# Single edits to a minibinder for a peptidase MA-like protein

The target is a peptidase MA-like domain-containing protein from the Parcubacteria group.

Target sequence: MKYIQDISWYRNNYLNINLIKEETPHYFFYFQKESLAEKNIKSIIDIKEVHYEKVLNWLKLNNNRKINYYLYPSLKEKKFLMGDNSLGNAIWEELEIENRESNSKKFEIHVVYSEKCKFIGEHEDTHLLSLPWGLSIYLFCEGLAQYMENSFMGEDLHVVAKKLLQKNKLYSLEWLLENSNWNNVDSVVIYPQVGSFIKYLIESYGKENFKKVYQSTSRKKETAENSLEINKVYQKNINQLEKEWHLFLKK

Starting binder sequence: MSKEIKKLLDELAEIPEEDVGKQNPKYGKLFKDISAETFQKIYNGYKKSDNHKEHVEFLRKVFDKL

This is the structural model for those sequences.
């Protein structure tokens, strides 16, 4: 069971350690005084505002909520201050469609920003900005987020996925249809894998087909029902799509 | 320190290193009424700690002075 820190007490205490807040057209940035994020904040803002427009334009959506964007000097500090062990995560509430204004209403990104890890890509923004498409299964949600970033640790998605295929490290896509199996995955495999697969689907079968399958599948549906939706859209089951994608990677 | 605080610290001490991020509710209870100065001290101590057990021992010292 994954536990998420209660952000209300966290925000009260984090503000007491001299957190700097910087407002931009689409973000509120939060970072510590004398951190690398403070030093580089102008560059970070320029990068993130470009990411925001890229993601939103690709989705063909509108958004009127600013993203609360937290930059942590290290994973150790992120873990203590907000309670998540990942280099980056997005947090939202089901009520964001009602357009309520509050920093206590979760519409947040939390990332590590250090010399060795500048985790400020499009992945987490995509989770927040794609919410109007619905909450699809993890295969499609995480695949889209990584596709929008279009890399893994600076390397091409298809290149990394090919290396993993050659080493027999890839998970079965059918196995990944089941969200509960995501509790047992290696992040350095899963993210380039699903990013490469979604990139393949979009490039080979088009964006509109991907949007259709994304919206017709759901983490609230049984895996068998989601499998039927995939077949309806692509006229192929997940195993057939996997074989095509693997052959594509080998070229 | 109070019985409730001591109990929370004892429970935190028993959490395996790999599970440390999962005990945030206990931090929330432990820290809910502390001053900004105390939180800054705790945070600075966390940054200097090499592991969870050292951090919990630091917390005991902080709360003993409260």
């Amino acid at each position: 069971m994954k536990y998420i820190q209660d952000i209300s007490w966290y925000r009260n205490n984090y503000l007491n350690i001299n957190l700097i807040k910087e407002e931009t057209p689409h973000y509120f940035f939060y970072f510590q005084k004398e951190s690398l994020a403070e030093k580089n904040i102008k560059s970070i803002i320029d990068i993130k505002e470009v990411h925001y427009e890229k993601v939103l334009n690709w989705l063909k959506l509108n958004n009127n909520r600013k993203i609360n964007y937290y930059l942590y000097p290290s994973l150790k500090e992120k873990k203590f201050l907000m309670g998540d062990n990942s280099l980056g995560n997005a947090i939202w509430e089901e009520l964001e469609i009602e357009n309520r204004e509050s920093n206590s209403k979760k519409f947040e990104i939390h990332v590590v920003y250090s010399e060795k890890c500048k985790f400020i890509g499009e992945h987490e923004d995509t989770h927040l900005l794609s919410l109007p498409w619905g909450l699809s299964i993890y295969l499609f949600c995480e695949g889209l987020a990584q596709y929008m970033e279009n890399s893994f640790m600076g390397e091409d998605l298809h290149v990394v996925a090919k290396k993993l295929l050659q080493k027999n490290k890839l998970y079965s896509l059918e196995w990944l249809l089941e969200n509960s199996n995501w509790n047992n995955v290696d992040s350095v495999v899963i993210y380039p894998q699903v990013g490469s697969f979604i990139k393949y689907l979009i490039e080979s079968y088009g964006k509109e087909n991907f949007k259709k399958v994304y919206q017709s599948t759901s983490r609230k549906k049984e895996t068998a029902e989601n499998s039927l939706e995939i077949n309806k859209v692509y006229q192929k089951n997940i195993n057939q799509l996997e074989k095509e994608w693997h052959l594509f990677l080998k070229k | 320190m109070s019985k409730e605080i001591k109990k929370l610290l004892d429970e935190l001490a028993e959490i395996p290193e790999e599970d440390v991020g999962k005990q945030n509710p206990k931090y929330g209870k432990l820290f809910k009424d502390i001053s900004a100065e105390t939180f800054q001290k705790i945070y600075n101590g966390y940054k200097k700690s090499d592991n969870h057990k050292e951090h919990v021992e630091f917390l005991r010292k902080v709360f003993d002075k409260l």

All structures and outcomes below are computed predictions, and none has been checked by experiment.

## 1. K47F

With K47F, in binder helix 3, the design comes out behind the starting template in the prediction. The lysine lies against target E77, and its backbone hydrogen-bonds to target K76. With phenylalanine, no reliable binding mode is found. Since the backbone could still form that bond, the likelier cause is the exchange of a flexible, positive side chain for a nonpolar ring beside an acidic residue.

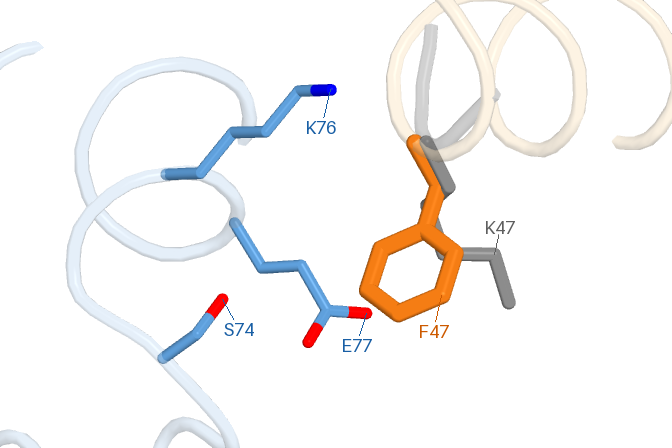
K47F overlaid on the template's pose near target S74, K76 and E77, with the old side chain in gray, the new one in orange and target residues in blue. Throughout, dashed lines are the polar contacts of just the one model drawn; the description keeps to bonds found in a majority of the models.

## 2. Y46G

Predicted affinity decreases with Y46G, also in helix 3. The tyrosine rests on target K76 and F80 and hydrogen-bonds to K76 through both its side chain and its backbone. The glycine design cannot be placed on the target with confidence. Glycine removes the ring and hydroxyl together and tends to loosen helices, so any of these could contribute.

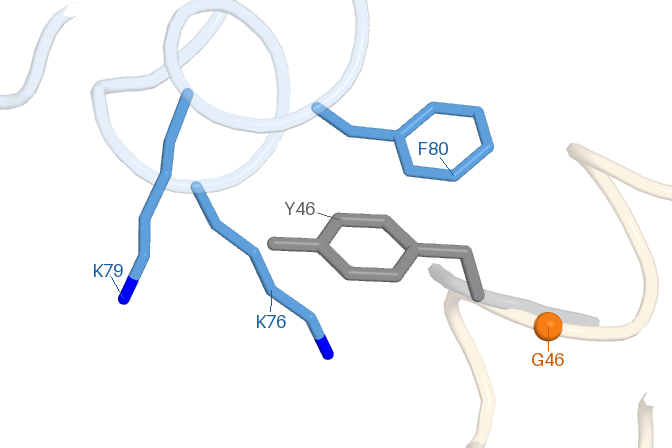
Y46G overlaid on the template's pose, with target K76, K79 and F80.

## 3. Y46Q

Y46Q comes out behind in the prediction. The tyrosine's contacts with target K76 and F80 give way to an uncertain binding mode. Glutamine suits a helix and can form hydrogen bonds, but it is shorter and has no aromatic face. Polarity alone therefore seems insufficient at this position.

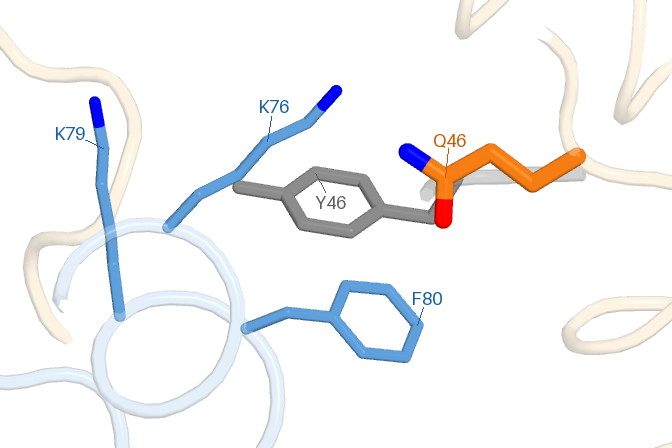
Y46Q superimposed on the template's pose beside target K76, K79 and F80.

## 4. Y43K

Y43K, in helix 3, decreases predicted affinity. The tyrosine hydrogen-bonds to target Q32 and E77 while packing against E77, F80 and L81. No dependable pose emerges for the lysine design. Although lysine could pair with E77, it probably cannot replace a ring that covers nonpolar surface and holds a hydroxyl toward polar partners.

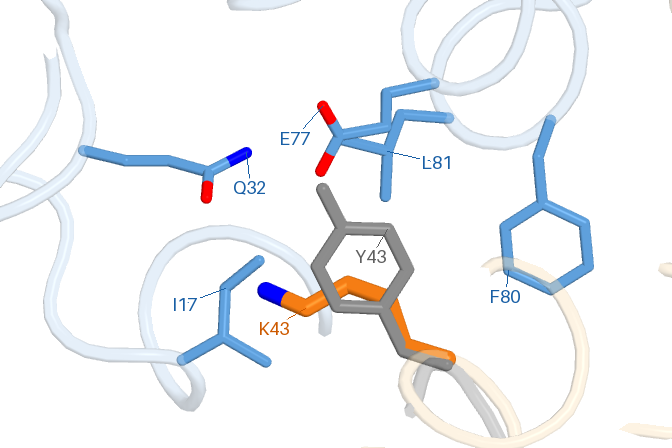
Y43K overlaid on the template's pose among target I17, Q32, E77, F80 and L81.

## 5. K61E

Predicted affinity increases greatly with K61E, in helix 4. Neither the lysine nor the glutamate makes lasting contact with the target, yet the binder shifts: its V20 gains packing on target G83 and N85, and its F31 leaves target W9. The charge reversal may act through long-range electrostatics or the binder's own fold, but local contacts offer no explanation. This design becomes the template.

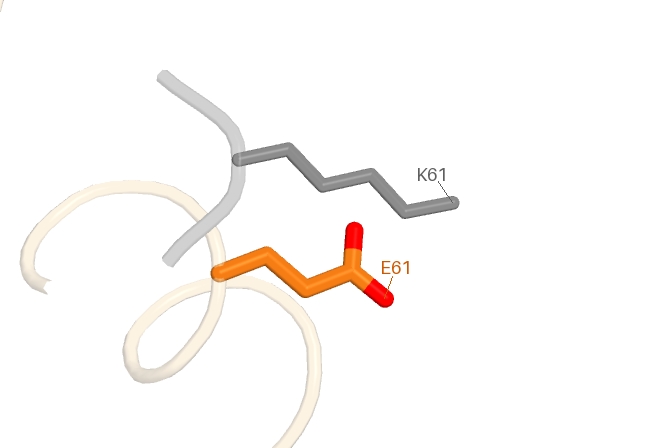
K61E, with no target residue near enough to be drawn.

## 6. E14A

E14A, in helix 1, comes out behind the K61E template in the prediction. Neither side chain steadily touches the target, but the pose moves. Binder F31 returns to target W9, and binder F39 and Y43 trade target Y10 and Y14, respectively, for I17. Binder V20 also loses target G83. Removing a negative charge may partly undo the effect of K61E, though the link is indirect.

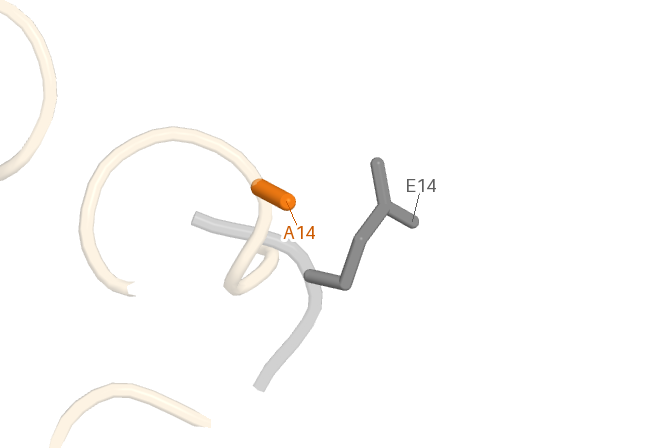
E14A, with no target residue within drawing range.

## 7. F31K

With F31K, in helix 2, the design falls far behind in the prediction. The template's phenylalanine packs against target Y10 and F80, and its backbone hydrogen-bonds to Y10. The lysine design has no well-defined binding mode. A charged, flexible chain is probably a poor substitute for a hydrophobic ring next to these aromatic residues.

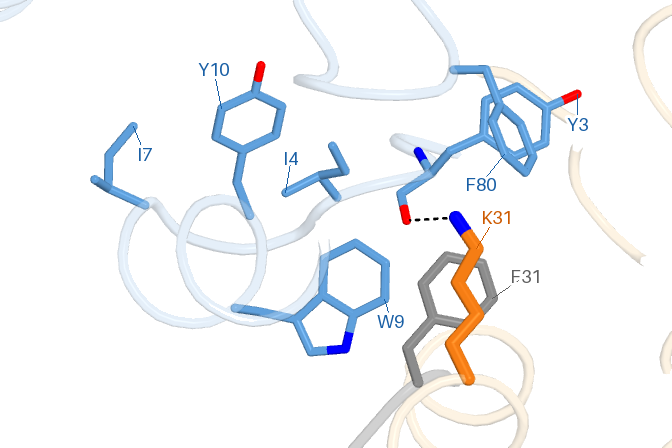
F31K with target Y3, I4, I7, W9, Y10 and F80.

## 8. I34Y

Predicted affinity decreases sharply with I34Y, in the loop between helices 2 and 3. The isoleucine only grazes target Y10, yet the tyrosine design cannot be positioned reliably. So light a contact hardly accounts for the loss. The isoleucine may instead support the shape of the loop, which a larger ring could disturb.

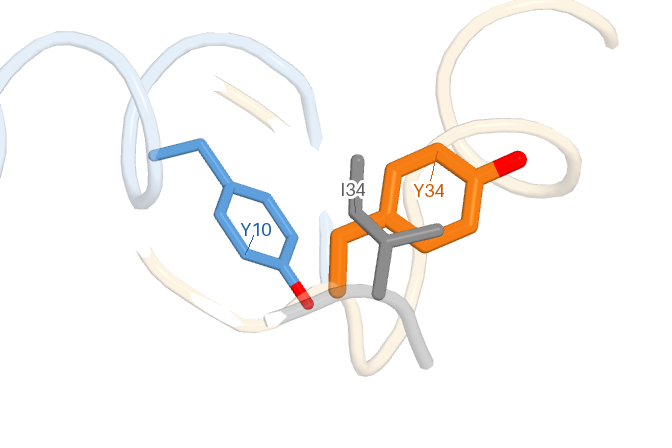
I34Y overlaid on the template's pose next to target Y10.

## 9. K29E

K29E, in helix 2, comes out ahead in the prediction. The position has no persistent target contact before or after the edit, and binder F31 and F39 lose their packing on target Y10. These contacts do not explain the gain. As with K61E, a lysine becomes a glutamate, which suggests a benefit from making the binder more negative. The template is now K61E+K29E.

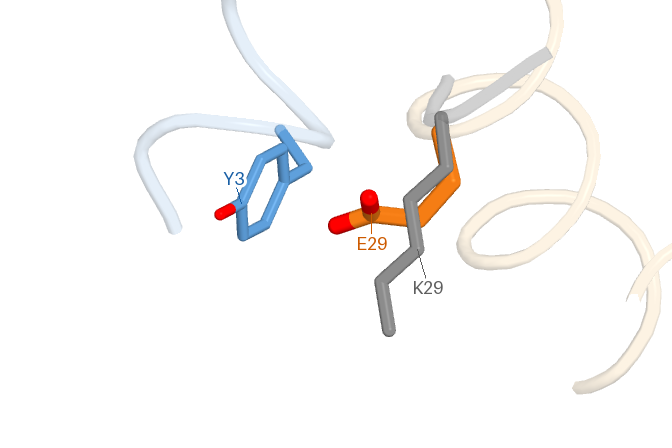
K29E with target Y3.

## 10. Y27Q

Y27Q, in helix 2, lowers predicted affinity. The tyrosine packs on target F80, whereas the glutamine merely brushes it. The binder shifts, and its V20 and H55 lose target N85 and F80, respectively. Binder F39 gains packing on target N16, and binder Q40 hydrogen-bonds to the N16 backbone. These additions apparently do not make up for the weaker enclosure of F80.

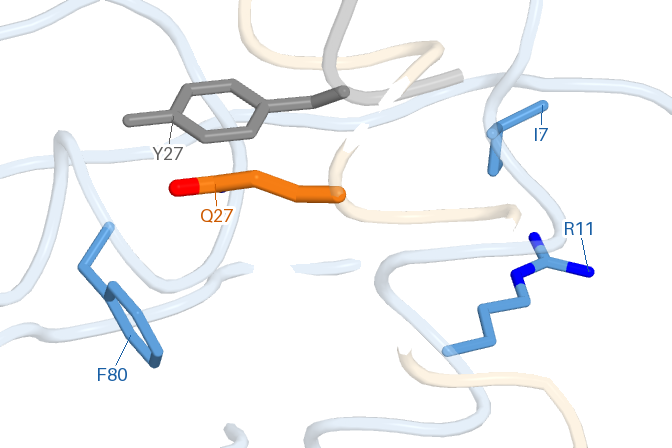
Y27Q with target I7, R11 and F80.

## 11. S35P

The S35P design, edited in the loop before helix 3, comes out far behind in the prediction. The serine's marginal contact with target Y10 disappears with proline, a small change for so large a loss. Proline restricts the backbone and lacks both serine's hydroxyl and its amide hydrogen, so it may distort the loop or the start of the helix.

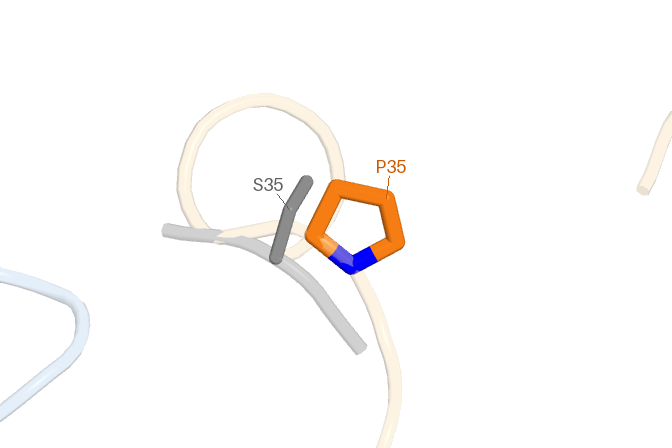
S35P, with the old binder overlaid on the new pose and no target residue close enough to be drawn.

## 12. Q40F

Q40F, in helix 3, brings a large decrease in predicted affinity. The glutamine lies against target Y14, while the phenylalanine design yields no trustworthy pose. An aromatic neighbor does not guarantee that a new ring will fit, and this site may need glutamine's flexibility or polar end.

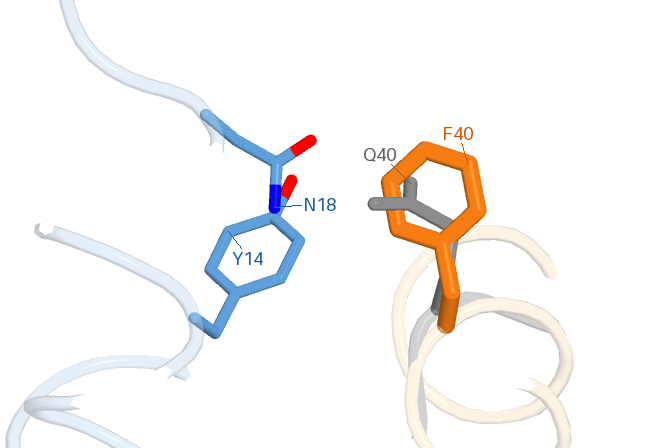
Q40F overlaid on the template's pose near target Y14 and N18.

## 13. I34L

With the loop edit I34L, predicted affinity decreases steeply. In the current template, the backbone of binder I34 hydrogen-bonds to target Y10, whereas the leucine only skims target N16. As the pose shifts, binder N24 and F39 gain packing on target W9 and N16, respectively. Binder V20 loses target G83 and N85, and N24 loses its hydrogen bond to the G83 backbone.

Leucine matches isoleucine in size and is similarly hydrophobic. Taken with I34Y, this suggests that the loop depends on isoleucine's shape, including its branch next to the backbone.

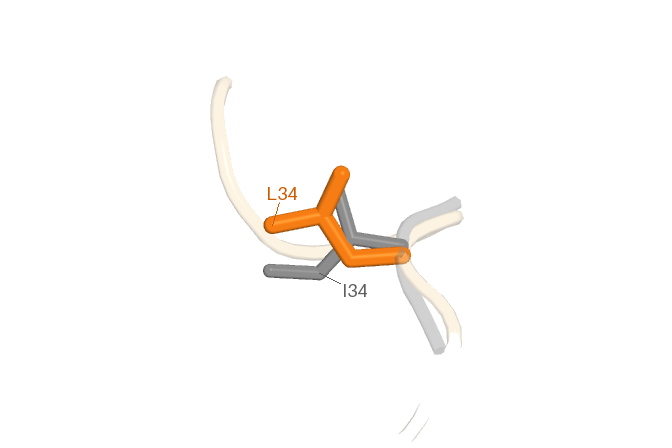
I34L, with the old binder superimposed on the new pose and no target residue near enough to appear.

## 14. P25L

Predicted affinity increases with P25L, in helix 2. Neither residue has a steady contact with the target. However, the neighboring binder N24 moves its hydrogen bond from the backbone of target G83 to that of F80, and binder V20 gains packing on target D84. Releasing proline's backbone constraint may let this segment settle more closely against the target. The edit is kept, making the template K61E+K29E+P25L.

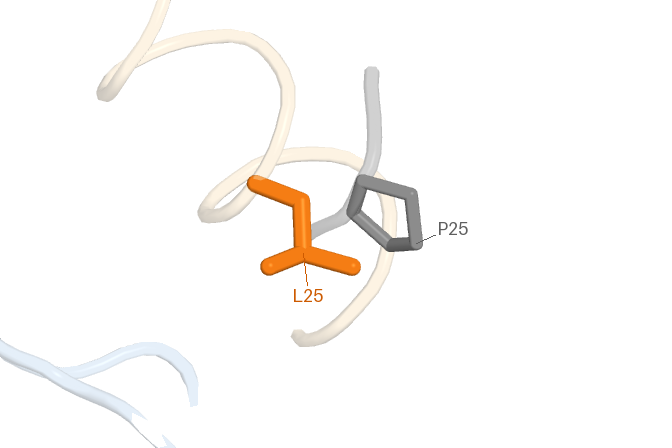
P25L, with no target residue close enough to be shown.

## 15. Y43R

Y43R, in helix 3, comes out far behind in the prediction. The tyrosine still hydrogen-bonds to target Q32 and E77 and packs on E77, F80 and L81, while the arginine design has no clear binding mode. As with Y43K, a positive charge near E77 does not appear to compensate for the loss of a rigid ring bearing a hydroxyl.

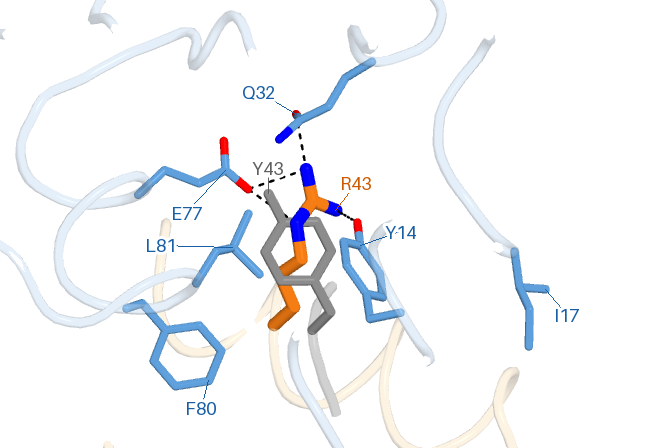
Y43R with target Y14, I17, Q32, E77, F80 and L81.

## 16. Y46F

Y46F, in helix 3, greatly decreases predicted affinity. Phenylalanine keeps the packing on target K76 and F80 and the hydrogen bond made by its own backbone, and binder N24 gains contact with target Y10. What disappears is the side-chain hydrogen bond to the K76 backbone. Because the edit removes only the hydroxyl, that group appears important. The glycine and glutamine results fit the same reading: the site seems to need a hydrogen-bond donor held in place by the ring.

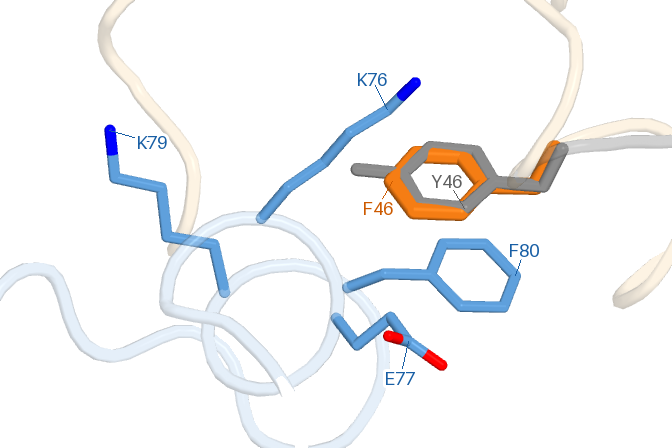
Y46F with target K76, E77, K79 and F80.

## 17. G21D

The design carrying G21D, in helix 2, comes out behind in the prediction. Glycine lightly touches target G83, and aspartate makes no lasting contact. Binder V20 loses target D84, and the hydrogen bond from binder N24 returns from the target F80 backbone to that of G83, reversing the changes seen with P25L. Added bulk, or a negative charge near the loop containing D84, may hinder a close approach.

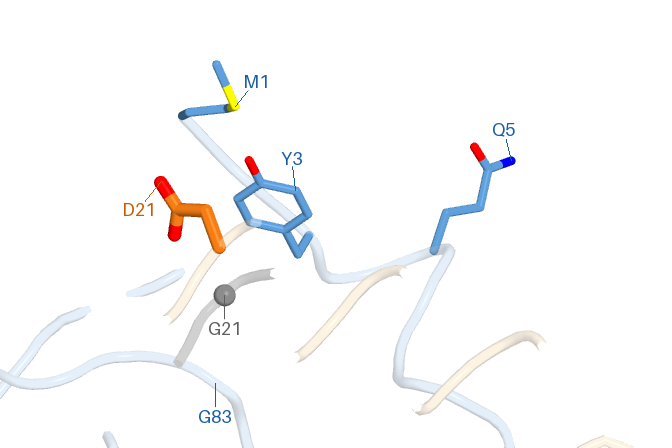
G21D with target M1, Y3, Q5 and G83.

## Final design and target preferences

The best design is K61E+K29E+P25L, which comes out far ahead of the starting binder in the prediction and has a confidently modelled interface.

Final binder sequence: MSKEIKKLLDELAEIPEEDVGKQNLKYGELFKDISAETFQKIYNGYKKSDNHKEHVEFLREVFDKL

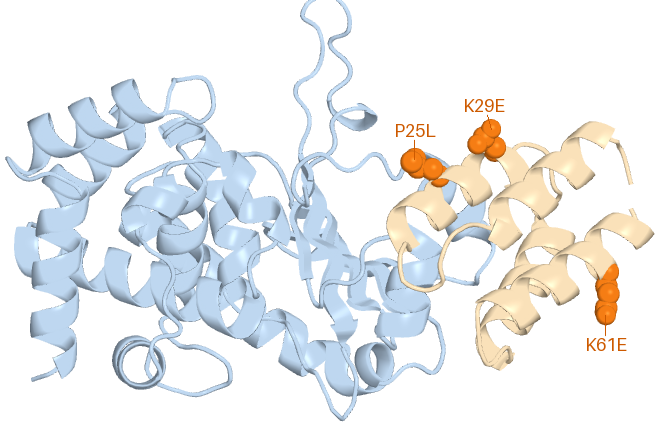
The whole final complex, with the target in pale blue, the binder in pale orange and the side chains that differ from the start as orange spheres.

The predictions favor a binder that surrounds target F80 with rings, supplied here by Y27, F31, F39, Y43, Y46 and H55. Tyrosine is preferred at binder position 43, where it bonds to target Q32 and E77, and at position 46, where its hydroxyl reaches the target K76 backbone. Binder K47 adds a flexible, positive side chain beside target E77, and its backbone and that of S49 bond to target K76. At the target's G83–N85 loop, binder V20 and N24 provide packing, with N24 also bonding to the F80 backbone. Neither these positions nor F39, S49 and H55 were edited, so their side-chain preferences remain open.

The modelled gains all come from binder positions without steady target contact: glutamate at 29 and 61, and leucine at 25. Negative charge appears helpful only in some places, since the predictions favor keeping E14 but prefer glycine to aspartate at 21. They also argue against trading interface rings for polar or charged chains, removing the Y46 hydroxyl, placing phenylalanine at 40 or 47, or altering I34 and S35 in the binder's loop.